The target was a bacterial antibiotic biosynthesis monooxygenase, with the sequence: MLAVLFEVTVATPHRQRYLDLAALLRPQLDTIPGFISIKRFQSLTDSNRVLSLSWWENEHAISQWRQFEAHRMAQSEGKAQLFDGYRIHICEVVRQHEFQRSTRSEPAS

The starting nanobody, numbered sequentially along its chain, was: EVQLVESGGGQVETGGSLRLSCQASGSTFSIYTMAWFRQRPGKEREFVATIGPKGNSITYGSSVKGRFTISRDNAKSTVYLQMNSLKPEDTAVYYCYALSPSSDSWGQGTQVTVSS

The two are predicted to dock like this:
């Protein structure tokens, strides 16, 4: 199981275009064998920085998605570039721990 | 390669409903992700909704969530947009969009006008 950490810097004027493209491409992700899940996180200290965290079974699936996404990004930049910068890490899981509270009781009073 | 024709636009009062249709032809409809976009007066084209090839994987733009419903009928090669609780700010040209790994295509658009 592989994680992709895609960090992007998207200036405020381009943020809505980035989010719209991400939403448009989301259903295509579900068609790629080996895609597991994706979530996006906003930096707490830099409003222009977003982390896209995705989970994958293998590198072939990642490569298929990256080629498709790059093609759509190139087509969408007819007026302006979306990103001021980005960085990608492709990682294997070495160790995992998880906690999730299943239920909280409401106070009696 | 896929050709898209929107229909069902028109004028409606605030709070009203409209149903848009987009008929696809010229290619296999069931491989496409389908989407609706709109362009409001003086604004850039914006995302409204998308639906995956199998009819799952649905996402809405924040301004329409809870009011609009996207659906598709692969046997009829048609995607729909049910628009409820319409507001004057929903006035726009609505475009159908089809996306596959190798290609994309736009419809010509249909005008929706919501009067107060």
């Amino acid at each position: 199981m592989l994680a992709v950490l895609f960090e992007v810097t998207v200036a405020t004027p381009h943020r809505q275009r980035y989010l719209d493209l991400a939403a448009l491409l989301r259903p295509q992700l579900d068609t790629i064998p080996g895609f597991i899940s994706i979530k996006r996180f906003q930096s707490l200290t830099d409003s222009n920085r977003v982390l896209s965290l995705s989970w994958w079974e293998n590198e072939h699936a990642i490569s298929q998605w990256r080629q498709f996404e790059a093609h759509r990004m190139a087509q969408s930049e007819g007026k302006a570039q979306l990103f001021d910068g980005y960085r990608i890490h492709i990682c294997e899981v070495v160790r995992q721990h998880e906690f999730q509270r299943s239920t909280r009781s409401e106070p009696a009073s | 390669e896929v050709q898209l024709v929107e229909s069902g636009g028109g004028q409606v009062e605030t709070g009203g409903s409209l149903r848009l249709s987009c008929q696809a032809s010229g290619s296999t409809f069931s491989i496409y992700t389908m989407a609706w976009f709109r362009q409001r007066p003086g604004k850039e084209r914006e995302f409204v909704a998308t639906i995956g090839p199998k009819g799952n994987s649905i996402t809405y733009g924040s301004s329409v969530k809870g009011r609009f419903t996207i659906s598709r009928d692969n046997a009829k090669s048609t995607v729909y947009l049910q628009m409820n609780s319409l507001k004057p700010e929903d006035t726009a040209v609505y475009y159908c969009y089809a996306l596959s790994p190798s290609s994309d295509s736009w419809g010509q658009g249909t005008q929706v006008t919501v009067s107060s």

All structures and effects described here came from computational prediction, and no binding was measured.

The first candidate, G52P/S103T, was predicted to diminish binding sharply. G52 in CDR2 had only grazed target P27, and S103 in CDR3 target R72. With no reliable pose for the variant, the cause was unclear, although proline may have forbidden a backbone shape that glycine allowed.

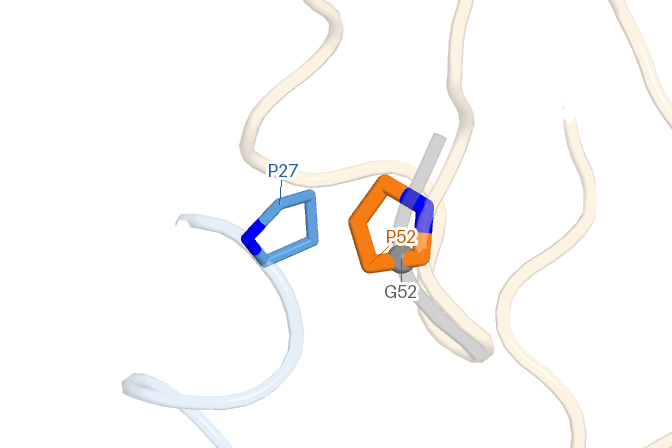
G52P beside target P27, with the old side chain in gray, the new one in orange and target residues in blue. Only one of the repeated predictions is pictured each time, with dashes for its possible hydrogen bonds; a bond that most other predictions lack is treated as absent in the text.

T50V came out ahead in the prediction and became the working design. Threonine at this CDR2 position had rested against target P27, whereas valine contacted both P27 and L24. Exchanging a hydroxyl for a methyl preserved the size of the side chain and probably suited these nonpolar neighbors better.

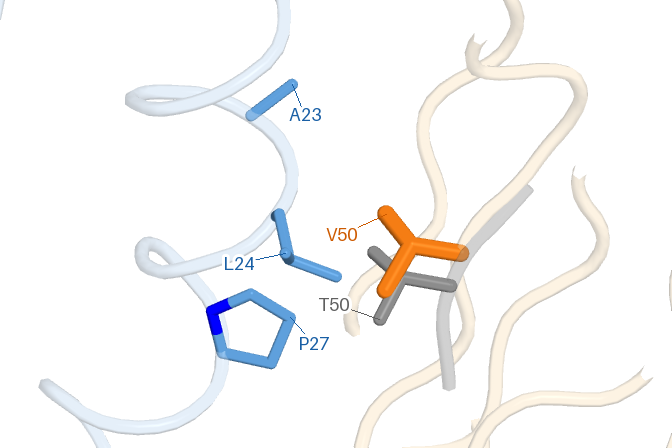
T50V with target A23, L24 and P27.

The calculation strongly disfavored V50I/G52V. No dependable complex emerged to replace the one in which V50 met target L24 and P27. Both replacements added branched bulk near P27, so crowding was plausible, but neither could be blamed individually.

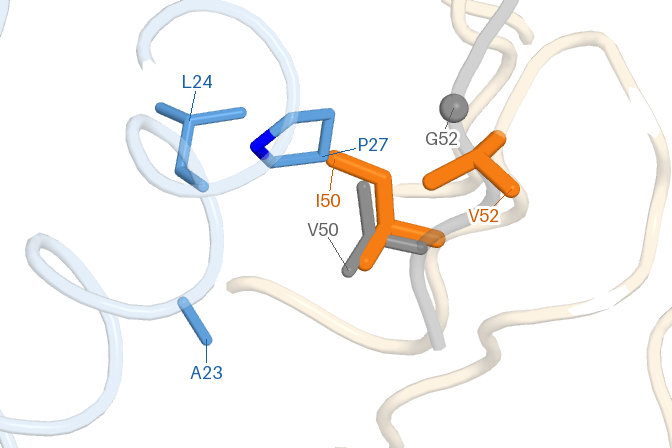
V50I/G52V with target A23, L24 and P27.

S57P/D104Y left predicted binding essentially unchanged and was not adopted. In CDR2, proline kept serine's contact with target P27 and added R26. In CDR3, tyrosine gave up aspartate's salt bridge to target R72 and only brushed R72 and Q75. A gain may have offset a loss, or both effects may have been small.

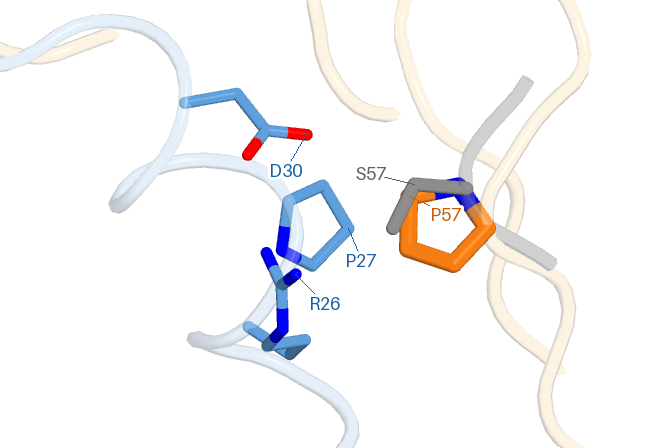
S57P with target R26, P27 and D30.

For S57P/L99R, the model predicted severely impaired binding and offered no trustworthy pose. L99 in CDR3 had lain against target F68 and R72 while its backbone hydrogen-bonded to Q28. Because S57P had been tolerated in the previous pairing, suspicion fell on arginine, which would bring a positive charge close to R72.

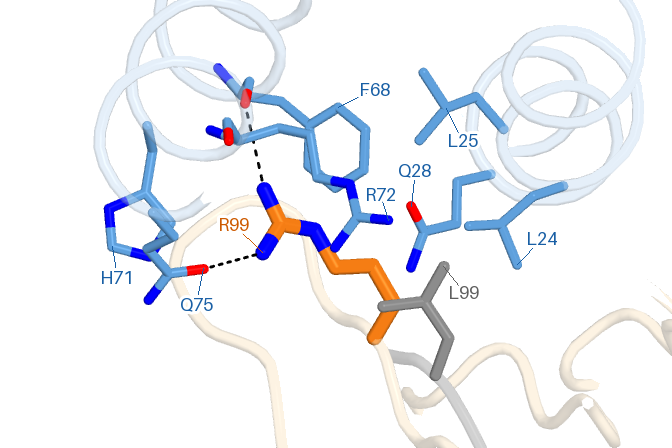
L99R among target L24, Q28, F68, R72 and their neighbors.

V50F/D104E also fell far behind in the prediction, and the variant could not be placed with confidence. Glutamate retained the charge that had paired with target R72, while phenylalanine was much larger than the valine beside L24 and P27. Overfilling at position 50 seemed the likelier cause, though it was not tested alone.

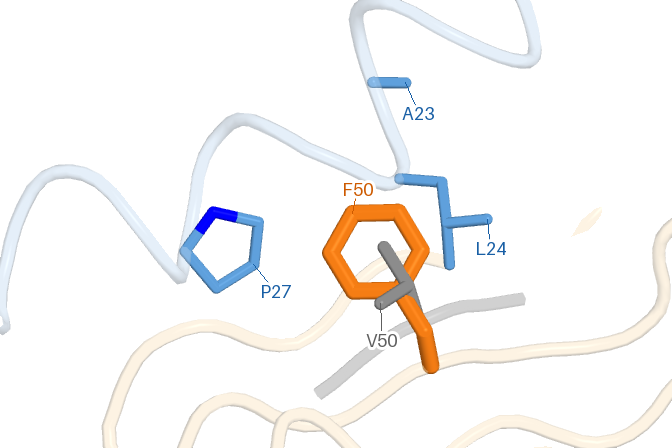
V50F with target A23, L24 and P27.

G52W/D104W was predicted to diminish binding greatly. It put a large ring where glycine had skimmed target P27 and removed the charge partner of R72. The pose was too uncertain to interpret, but the earlier tolerance of an aromatic residue at 104 pointed tentatively to position 52.

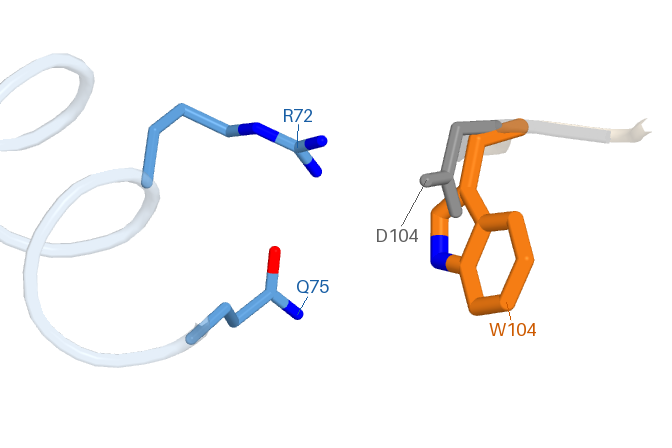
D104W near target R72 and Q75, with the variant laid onto the earlier design's pose.

V50T/D104P was disfavored by the calculation. The restored threonine still touched target L24 and P27, while proline traded the R72 salt bridge for contact with Q75. Elsewhere, binder S57 hydrogen-bonded to target D30, L99 reached L25, and the S102 backbone bonded to Q75. These additions apparently did not compensate for a more polar position 50, the lost charge pair, or both.

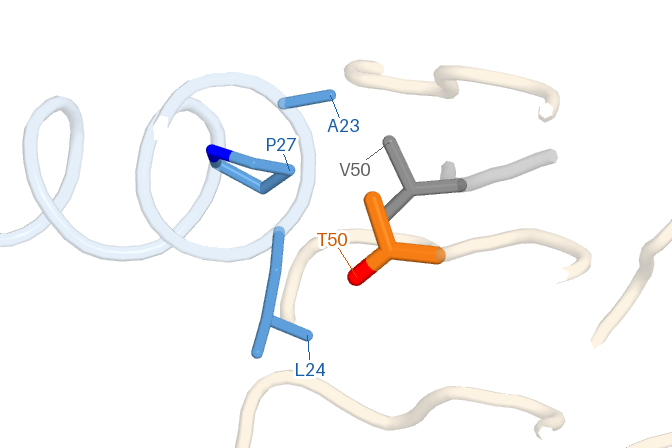
V50T with target A23, L24 and P27.

The single replacement L99T was predicted to impair binding. Threonine formed a hydrogen bond to target R72, and binder S57 gained one to D30, but leucine's packing against F68 and R72 disappeared, along with its backbone bond to Q28. The result suggested that a longer nonpolar side chain was worth more here than a new polar contact.

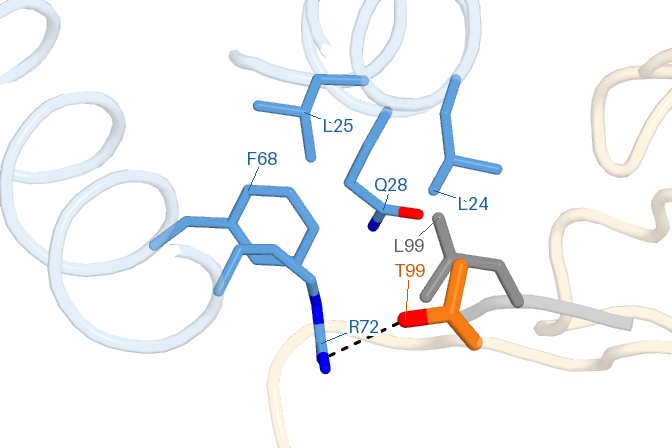
L99T with target L24, L25, Q28, F68 and R72.

T33V/V50T came out far behind, with no credible predicted complex. T33 in CDR1 had sat against target P27 and hydrogen-bonded to Q28, and valine kept its shape without the hydroxyl. Since threonine at 50 had been compatible with a defined pose before, the missing hydroxyl at 33 was the more probable problem.

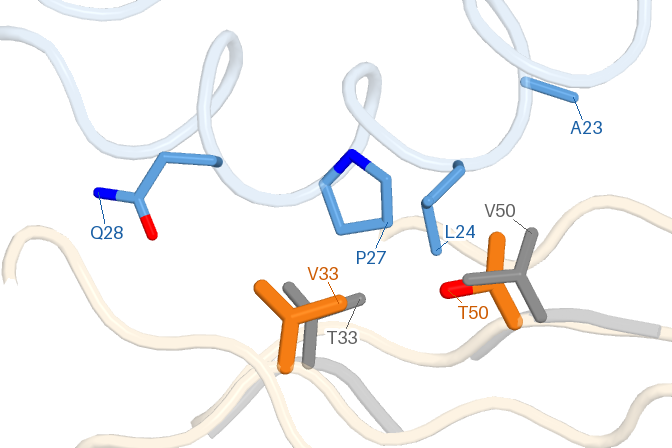
T33V/V50T with target A23, L24, P27 and Q28.

Y97D alone was enough to diminish predicted binding drastically. The tyrosine, at the base of CDR3, had covered target L24, and without it the model found no convincing arrangement. A short, charged aspartate was presumably a poor substitute for an aromatic ring against a hydrophobic side chain.

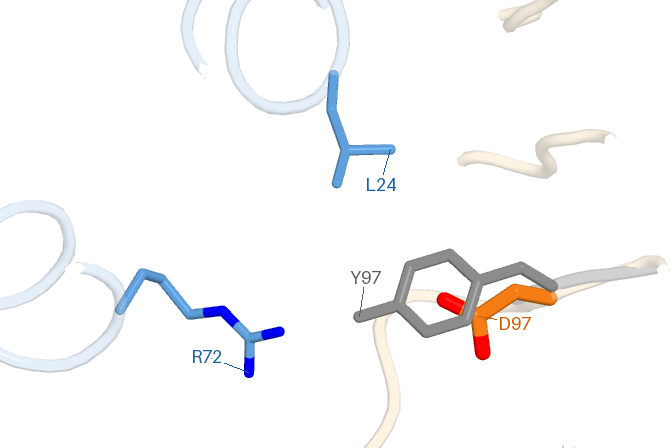
Y97D near target L24 and R72, with the variant laid onto the earlier design's pose.

The prediction placed P53I/D104K behind the working design. P53 in CDR2 had made only marginal contact with target P27, whereas D104 had paired with R72, and neither new residue touched the target consistently. Reversing the charge beside an arginine was a reasonable explanation, though isoleucine may have contributed.

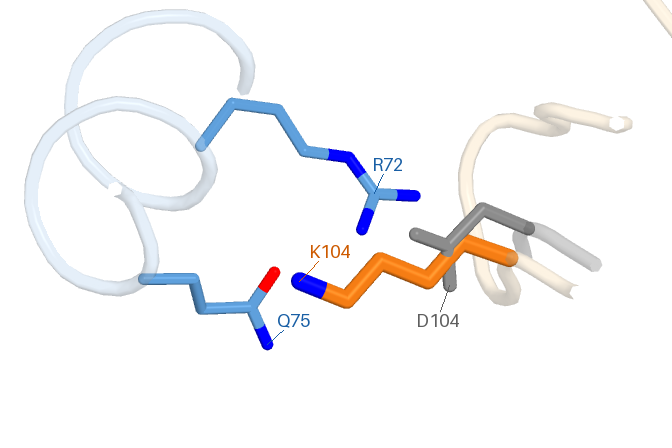
D104K with target R72 and Q75.

V50A/S57Y was predicted to boost binding and became the new working design. Alanine kept contact with target L24 but withdrew from P27. Tyrosine, like the serine before it, lay against P27, and it also packed against and hydrogen-bonded to R26. In addition, binder F47 met target L24, P53 met T31, and T59 bonded to the backbone of A23. Tyrosine's broad ring and polar tip plausibly suited this partly charged surface, but the two replacements were not separated.

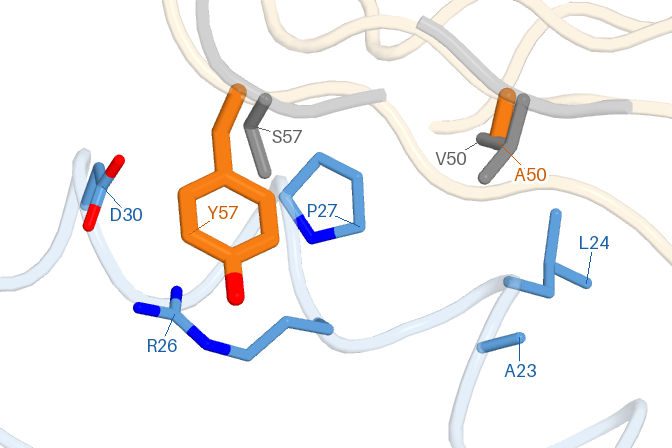
V50A/S57Y with target A23, L24, R26, P27 and D30.

T33I/P101E was heavily disfavored by the calculation and yielded no reliable structure. Isoleucine could not reproduce the side-chain hydrogen bond of T33 to target Q28, echoing the earlier valine. Glutamate also introduced a charge where P101 in CDR3 had lightly touched Q28 and F68, so either replacement could have been responsible.

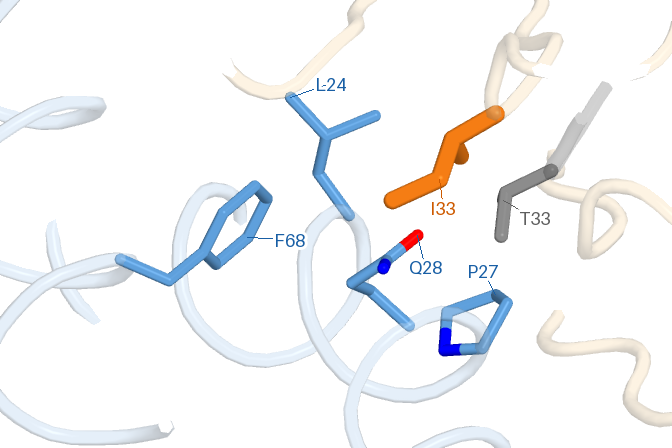
T33I with target L24, P27, Q28 and F68.

With G52D/N56T, binding was predicted to be greatly impaired. These CDR2 positions had been in faint contact with target P27 and D30, respectively, and the variant's placement was unresolved. Every candidate that replaced G52 had now fared badly, suggesting a need for glycine's small size or flexibility, although each had carried a second replacement.

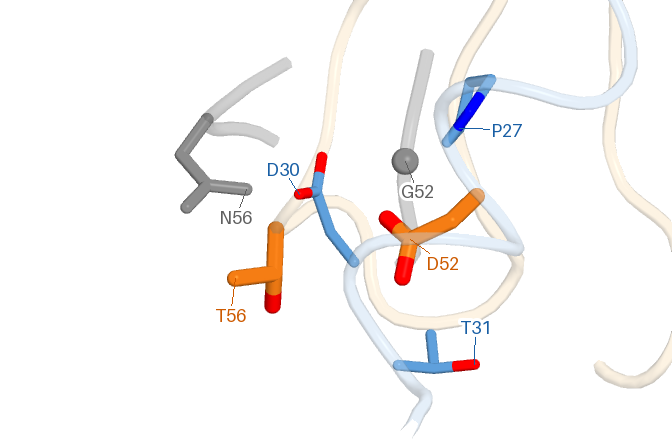
G52D/N56T with target P27, D30 and T31.

P53M/P101M was favored by the calculation and was carried forward as the working design. Position 53 shifted its contact from target T31 to P27. Where P101 had scarcely reached the target, methionine packed against Q28, I32, W65 and F68 and made a backbone hydrogen bond to Q28. The backbones of binder I31 and L99 also gained bonds to Q28, and Y57 bonded to D30, while framework F37 lost target L24 and F47 lost A23 and L24. A flexible side chain filling the largely hydrophobic patch at W65 offered the most natural explanation, but M101 was never tested without M53.

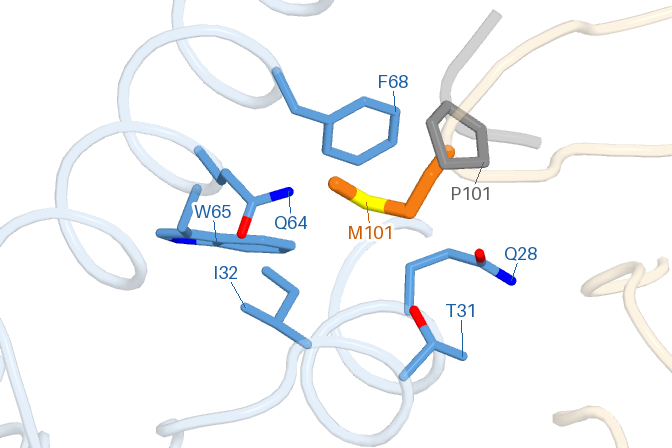
P101M with target Q28, T31, I32, Q64, W65 and F68.

S100E/S103R came out far behind in the prediction. Both CDR3 serines had been at the fringe of target R72, with S100 also near Q28 and F68. Larger, charged residues may have disturbed the loop or, in arginine's case, repelled R72, but without a dependable pose the contacts could not settle this.

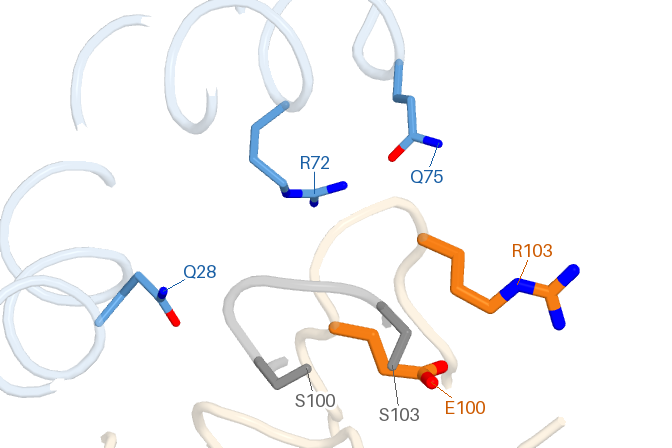
S100E/S103R with target Q28, R72 and Q75.

The best design overall differed from the start by T50A/P53M/S57Y/P101M. It came out far ahead of the starting nanobody in the prediction, and its interface was modelled with moderate confidence. Its sequence was: EVQLVESGGGQVETGGSLRLSCQASGSTFSIYTMAWFRQRPGKEREFVAAIGMKGNYITYGSSVKGRFTISRDNAKSTVYLQMNSLKPEDTAVYYCYALSMSSDSWGQGTQVTVSS

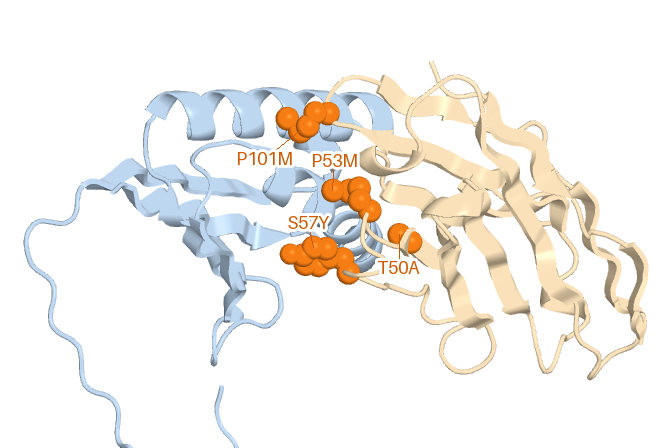
The final complex, with the target in pale blue, the binder in pale orange and side chains differing from the start as orange spheres.

Taken together, the predictions favored nonpolar cover for target L24, I32, W65 and F68, supplied by an aromatic Y97, a leucine at 99 and a methionine at 101. Target Q28 served as a hub for hydrogen bonds, engaging binder T33 and the backbones of I31, L99 and M101. Around target P27, the preferred combination was a small nonpolar residue at 50, glycine at 52, methionine at 53 and tyrosine at 57, whose hydroxyl could reach R26 and D30. Aspartate at 104 complemented target R72, although one candidate lost that pairing at no net cost. Framework E44 formed an untested salt bridge with target R17 while lying near the like-charged E77.

The calculation disfavored shortening Y97 or L99 to charged or polar residues. Less certainly, because the evidence came from paired replacements, it also argued against bulk at 50, replacing G52, removing the T33 hydroxyl and placing positive charge near target R72.